Antibody substitutions against a YgiT-type zinc finger domain protein

Target, the YgiT-type zinc finger domain protein from the Terrabacteria group: MFRCQKCKKWLKNITTETDVVYDGTIYHATNVPAKICPECGKITIYEIIQERIVQYATQRNVKNIDYAECENEEASASQLIL

Starting Fv, numbered sequentially along each chain: VH: EVQLVESGGGLVKPGGSLKLSCTASGFTISNYFMSWVRQTPEKRLEWVAFITKDGNLKYYPDTVKGRFTISRDNAENTLYLQMSSLKSEDTAIYYCARNRQWPIRYWGLGTTLTVSS VL: DIQMTQSPSSLSASLGGRVTITCKASQDISKYLAWYQHKPGKGPRLLIHYTSYLEPGIPSRFSGSGSGRDYSFSISNLEPEDVATYYCLQYDSRGSFGAGTKLELK

Here is the predicted structure of the unmutated complex.
Amino acid sequence: MFRCQKCKKWLKNITTETDVVYDGTIYHATNVPAKICPECGKITIYEIIQERIVQYATQRNVKNIDYAECENEEASASQLIL
Amino acid sequence: EVQLVESGGGLVKPGGSLKLSCTASGFTISNYFMSWVRQTPEKRLEWVAFITKDGNLKYYPDTVKGRFTISRDNAENTLYLQMSSLKSEDTAIYYCARNRQWPIRYWGLGTTLTVSS
Amino acid sequence: DIQMTQSPSSLSASLGGRVTITCKASQDISKYLAWYQHKPGKGPRLLIHYTSYLEPGIPSRFSGSGSGRDYSFSISNLEPEDVATYYCLQYDSRGSFGAGTKLELK
């Protein structure tokens, strides 16, 4: 779960940039939460995060997002009562 | 425009030491993972060092581990490669590279290291 | 470490022709494979990422395909500017390059 499958070391939290390919479209995201193995350097971005990249980008009709900014916008919007 | 300019290459005897520098312009390296890649005289490309944004994690292949140290000075927008215990096999063109993630999109012009008696 | 076996080591082809280069990984790399062009005196140029996606500004005569361990790269309608050495790079775990393929024109 929170260990590198190859090295068995505990993964560390980082942020990174990534591309996510969905339905033939490339989406670019910055400030994406990810895990890195301190031994081998493999970076893993969990599927739920990749799904949210696509969700945030499609909701905004863009192909480039700042993931952390999208998270902050969603949190602020959920506090509004209309 | 993104630019990476390496410097500090030269001729060194086996067992010697040398420090390479890479100055970035058009972007702030503090936002990026950085790496060094070399091209051998046989035209093979080999990854030699990788450093995370904050410099807290550094990675090396076994061929250079213990002899090479990658470092960064984010305030000076500069990446370094300290090399020691140099061998003839270390003769190569050394490239500085910016990672968005893998794969590497932006490469420098290269600086040449020759290790020879 | 993931080893990349790139074939062939060199190619000679005519203007307007088509060439294909292959890379085989020592394990499944889940399409995390890139192709680079390298000319002397310049840094390598990224052509294709994630097996088949062209970088901005790369002509469509460059293409890539593959999955699992087996990947290929093709250039159609060869032009003089395509004279270069081409490399695959796997980026599933760390980075490792294929040995390169030198392309020359007849």

All structures and binding effects here are computed predictions, not measurements.

Problem 1. How does VH F33→H + VH R100→K + VL G95→A compare with the starting design, the first reference? Solution. It is predicted to bind worse. Originally, VH F33 lies against target I14, T16 and I43, and VH R100 forms a salt bridge with target E17. The mutant has no reliable pose, leaving the cause unclear.

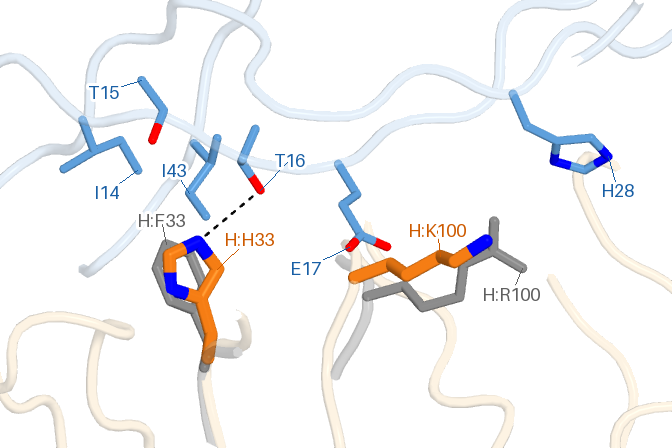
VH R100→K and F33→H near target I14, T16 and E17, with old side chains gray, new ones orange and target residues blue. These views use one predicted model apiece and draw its polar contacts as dashes; some don't hold up in repeat predictions, and the text doesn't count them.

Problem 2. What does VH Y32→W + VH F50→N + VH Y59→R do? Solution. It is predicted to diminish binding, and its placement is uncertain. VH Y59 covers target I36 and P38 through G41 and hydrogen-bonds to the C37 backbone. Flexible, charged arginine may replace that ring poorly.

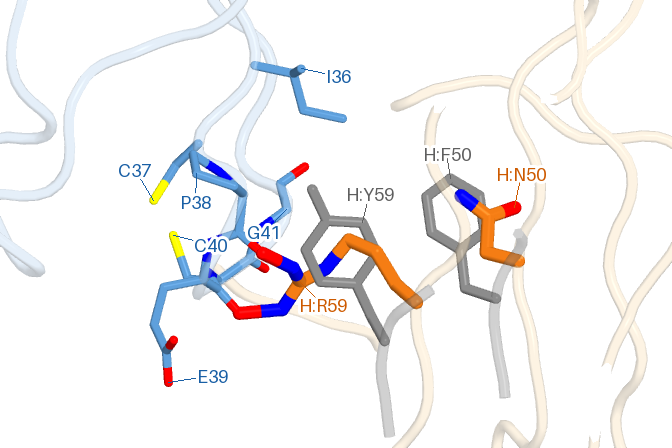
VH Y59→R and F50→N with target I36 through G41.

Problem 3. How does VH Y59→S + VL D92→F fare? Solution. It is expected to be a weaker binder. No dependable pose emerges, but serine lacks tyrosine's broad surface, and phenylalanine cannot reproduce the salt bridge between VL D92 and target K42.

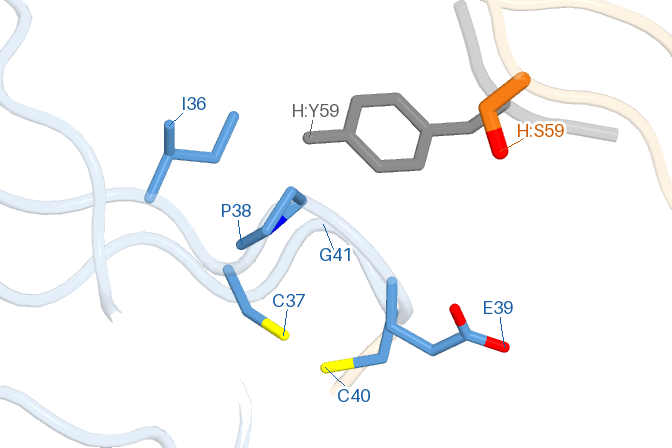
VH Y59→S overlaid on the reference pose, with target I36 through G41.

Problem 4. What follows from VH Y32→H + VH F33→H + VH Q101→G? Solution. Predicted binding is about unchanged, so the reference stays. VH H32 and H33 hydrogen-bond to target E17 and T16 respectively, perhaps offsetting the lost bond from VH Q101 to target T18.

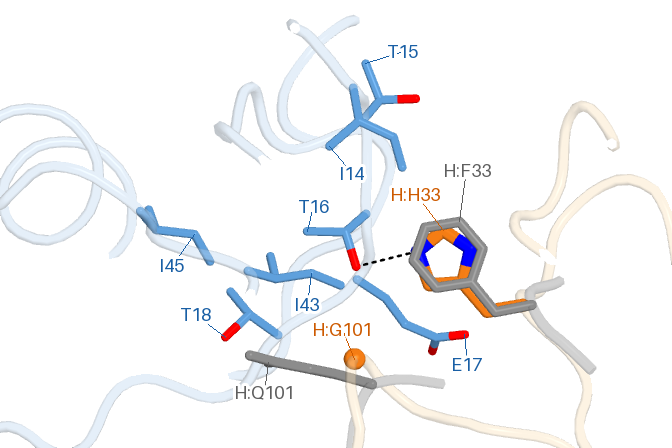
VH F33→H and Q101→G with target I14 through T18, I43 and I45.

Problem 5. What is the effect of VH F50→L + VH T52→Y + VH N56→S? Solution. It is predicted to boost binding and becomes the reference. VH T52 only grazes target I36, whereas tyrosine rests on I14 and hydrogen-bonds to the T15 backbone. VH 50 and 56 make no lasting target contact, so the new ring is the likeliest contributor. Meanwhile, VH R98 takes over the target E17 salt bridge from VH R100.

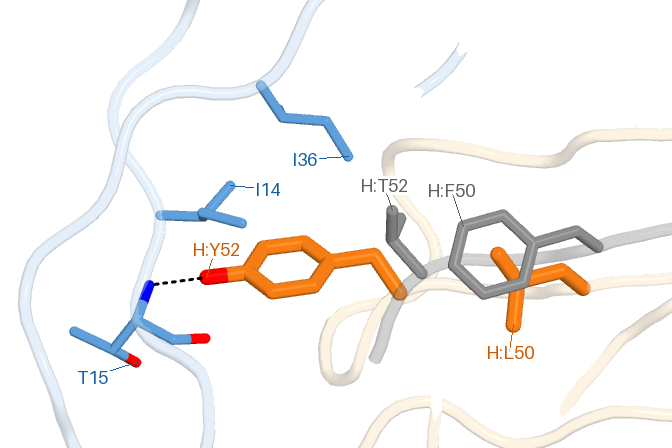
VH T52→Y and F50→L with target I14, T15 and I36.

Problem 6. Does VH Y32→H + VL S93→T change anything? Solution. Predicted binding stays about level, and neither substitution is kept. VH 32 trades packing against target E17 for a hydrogen bond, while VL 93 makes the opposite trade at target C40.

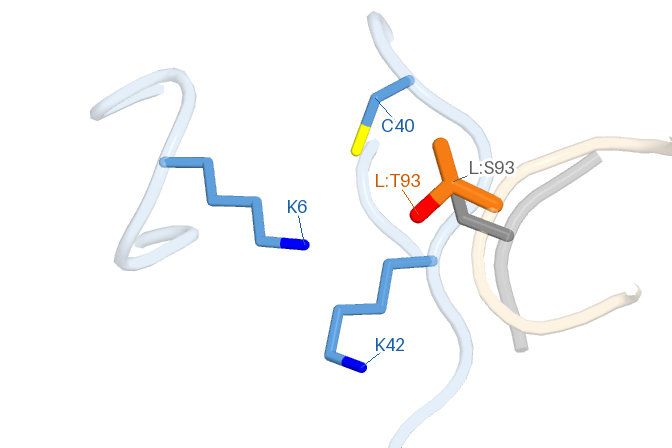
VL S93→T with target K6, C40 and K42.

Problem 7. How does VH Y59→H + VH Q101→M + VL R94→I compare? Solution. It is predicted to destabilize the complex greatly, with no trustworthy pose. Histidine is shorter than tyrosine and may miss the target C37 backbone, while isoleucine's side chain cannot donate the hydrogen bond that VL R94 gives the target C40 backbone.

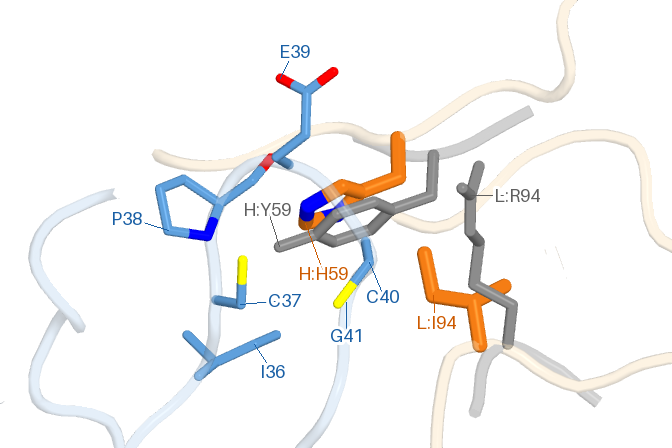
VH Y59→H and VL R94→I with target I36 through G41.

Problem 8. What happens with VH Y32→F + VH Y52→F? Solution. It is expected to be a much weaker binder, and its pose is unresolved. Both rings lose their hydroxyls. Since VH Y52 hydrogen-bonds to the target T15 backbone while VH Y32 only leans on E17, the loss at 52 plausibly matters more.

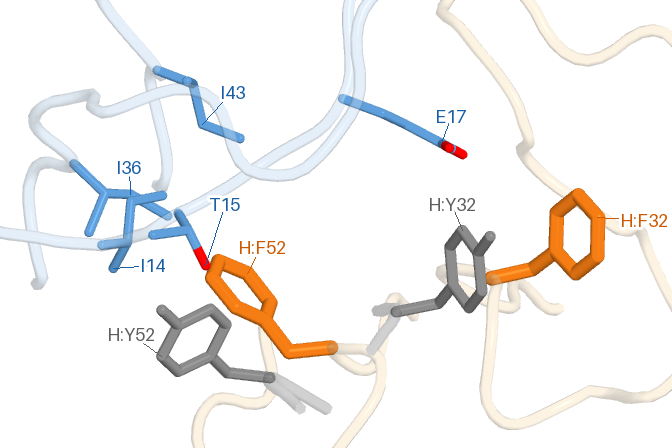
VH Y52→F and Y32→F with target I14, T15 and E17.

Problem 9. What does VH Y32→H + VH R105→E do? Solution. It is predicted to stabilize the complex and becomes the reference. The direct contacts do not explain this: VH H32 scarcely reaches target E17, and VH E105 puts a like charge near it, where arginine had no persistent contact. Rearrangement may help, as VH R100 gains a salt bridge with target D19 and VH Q101 a hydrogen bond to T16, although VH R98 loses its bridge.

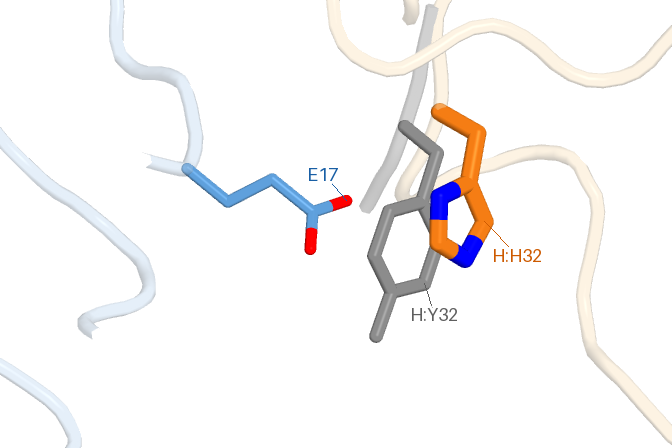
VH Y32→H with target E17.

Problem 10. How does VH R100→T + VH Q101→E fare? Solution. It is predicted to bind far worse and cannot be placed reliably. Threonine cannot form the salt bridge to target D19. Glutamate lacks glutamine's hydrogen-bond donor and probably adds repulsion near the acidic target E17.

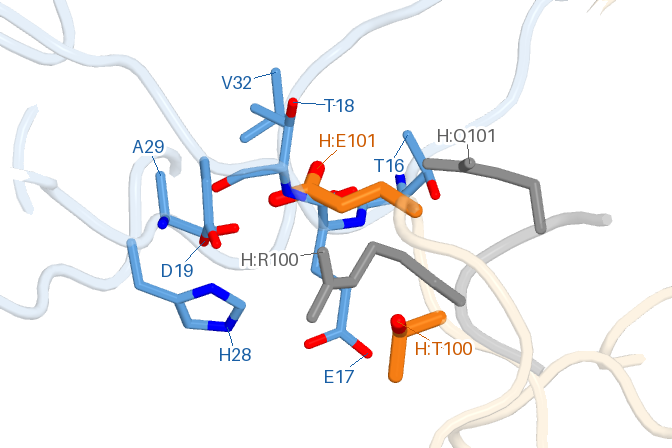
VH Q101→E and R100→T overlaid on the reference pose, with target T16 through D19.

Problem 11. What comes of VH Y59→D + VL R94→S? Solution. It is predicted to diminish binding sharply, leaving no credible pose. Aspartate replaces the ring with a negative charge near target E39, and serine is probably too short to reach the E39 backbone as VL R94 does.

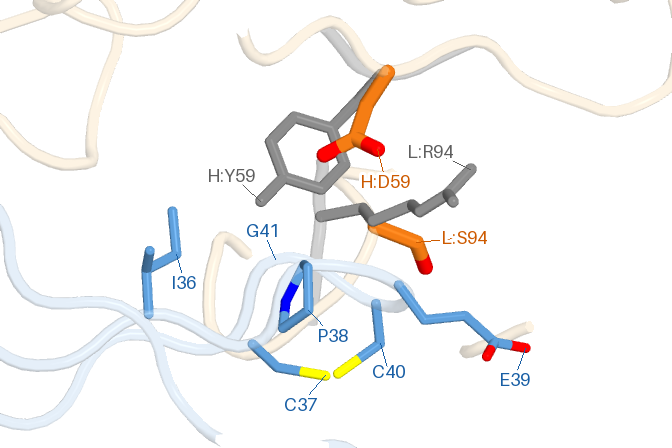
VH Y59→D and VL R94→S overlaid on the reference pose, with target I36 through G41.

Problem 12. What about VH Y52→G + VH Y59→K + VL D92→Q? Solution. It is expected to be a far weaker binder, with an uncertain pose. The rings against target I14 and P38 both disappear, along with the charge that pairs with K42. Any of these losses could contribute.

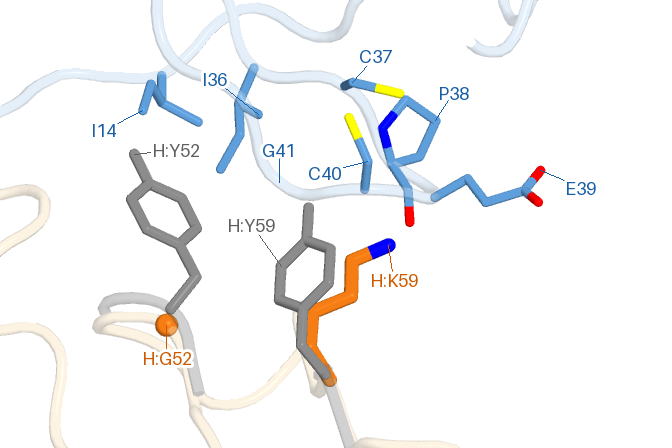
VH Y59→K and Y52→G overlaid on the reference pose, with target I14 and I36 through G41.

Problem 13. How does VH R100→K + VL D92→E compare? Solution. It is predicted to bind better and becomes the reference. Both charges survive: VH K100 still pairs with target D19, and VL E92 with target K42, adding a hydrogen bond through its own backbone. Glutamate's extra length may improve the fit, though neither substitution is tested alone.

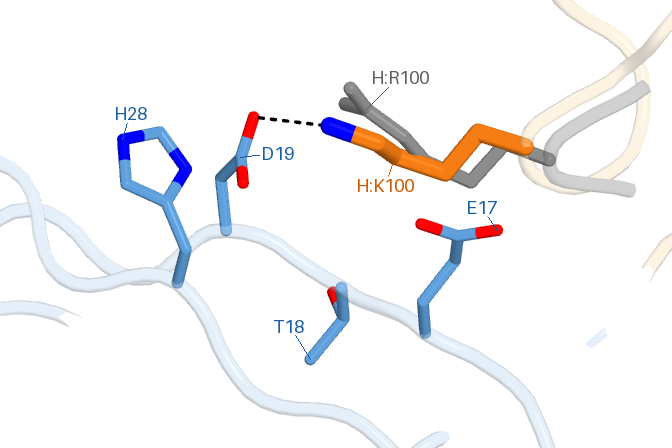
VH R100→K with target E17, T18, D19 and H28.

Problem 14. What does VH E105→L + VL E92→G do? Solution. It is predicted to destabilize the complex substantially. Neither new residue keeps a consistent target contact. Losing the salt bridge and hydrogen bond to target K42 seems to outweigh any relief of repulsion near E17.

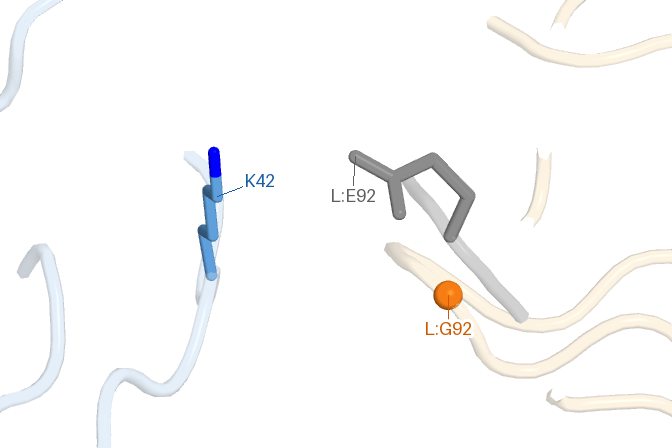
VL E92→G with target K42.

Problem 15. How does VH F33→H + VL G95→A fare? Solution. It is predicted to bind much worse, with no reliable pose. Polar histidine may suit target I14 and I36 less well than phenylalanine. However, mutant 4 tolerates it, and both losing mutants with VH H33 also carry VL A95. Glycine there has no stable target contact but might be needed for the loop's shape.

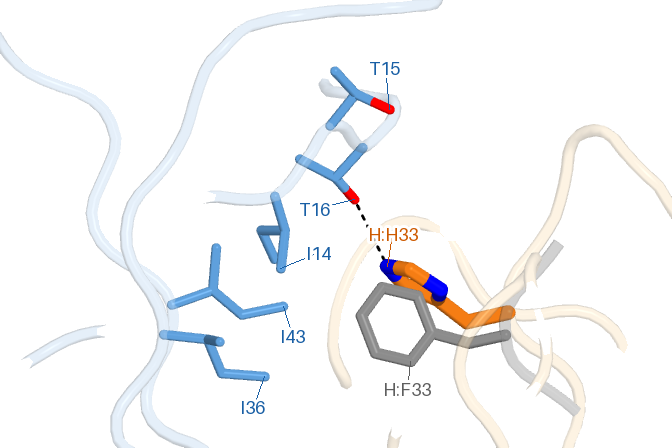
VH F33→H with target I14, I36 and I43.

The best design is mutant 13, carrying VH Y32→H + F50→L + T52→Y + N56→S + R100→K + R105→E and VL D92→E. It is predicted to bind far better than the start, with moderate confidence in the modelled interface.

Final sequence: VH: EVQLVESGGGLVKPGGSLKLSCTASGFTISNHFMSWVRQTPEKRLEWVALIYKDGSLKYYPDTVKGRFTISRDNAENTLYLQMSSLKSEDTAIYYCARNKQWPIEYWGLGTTLTVSS VL: DIQMTQSPSSLSASLGGRVTITCKASQDISKYLAWYQHKPGKGPRLLIHYTSYLEPGIPSRFSGSGSGRDYSFSISNLEPEDVATYYCLQYESRGSFGAGTKLELK

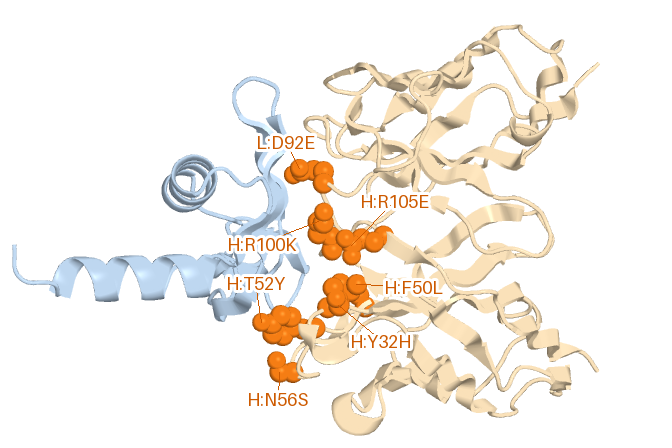
The final complex, with the target pale blue, the binder pale orange and side chains that differ from the start as orange spheres.

For this target, the predictions favor aromatic packing supported by hydrogen bonds and matched charges. Tyrosine suits VH 52, against target I14 and T15, and VH 59, across target I36 through G41. Phenylalanine at VH 33 covers target I14 and I36, and VL Y53 covers V21 and I26. The favored polar partners are a positive side chain at VH 100 for target D19, a negative one at VL 92 for K42, glutamine at VH 101 for T16 and E17, and arginine at VL 94 for the E39 and C40 backbone. Although every substitution is tested in combination, the predictions argue against replacing either VH tyrosine, removing those charges, making VH 101 acidic or putting alanine at VL 95.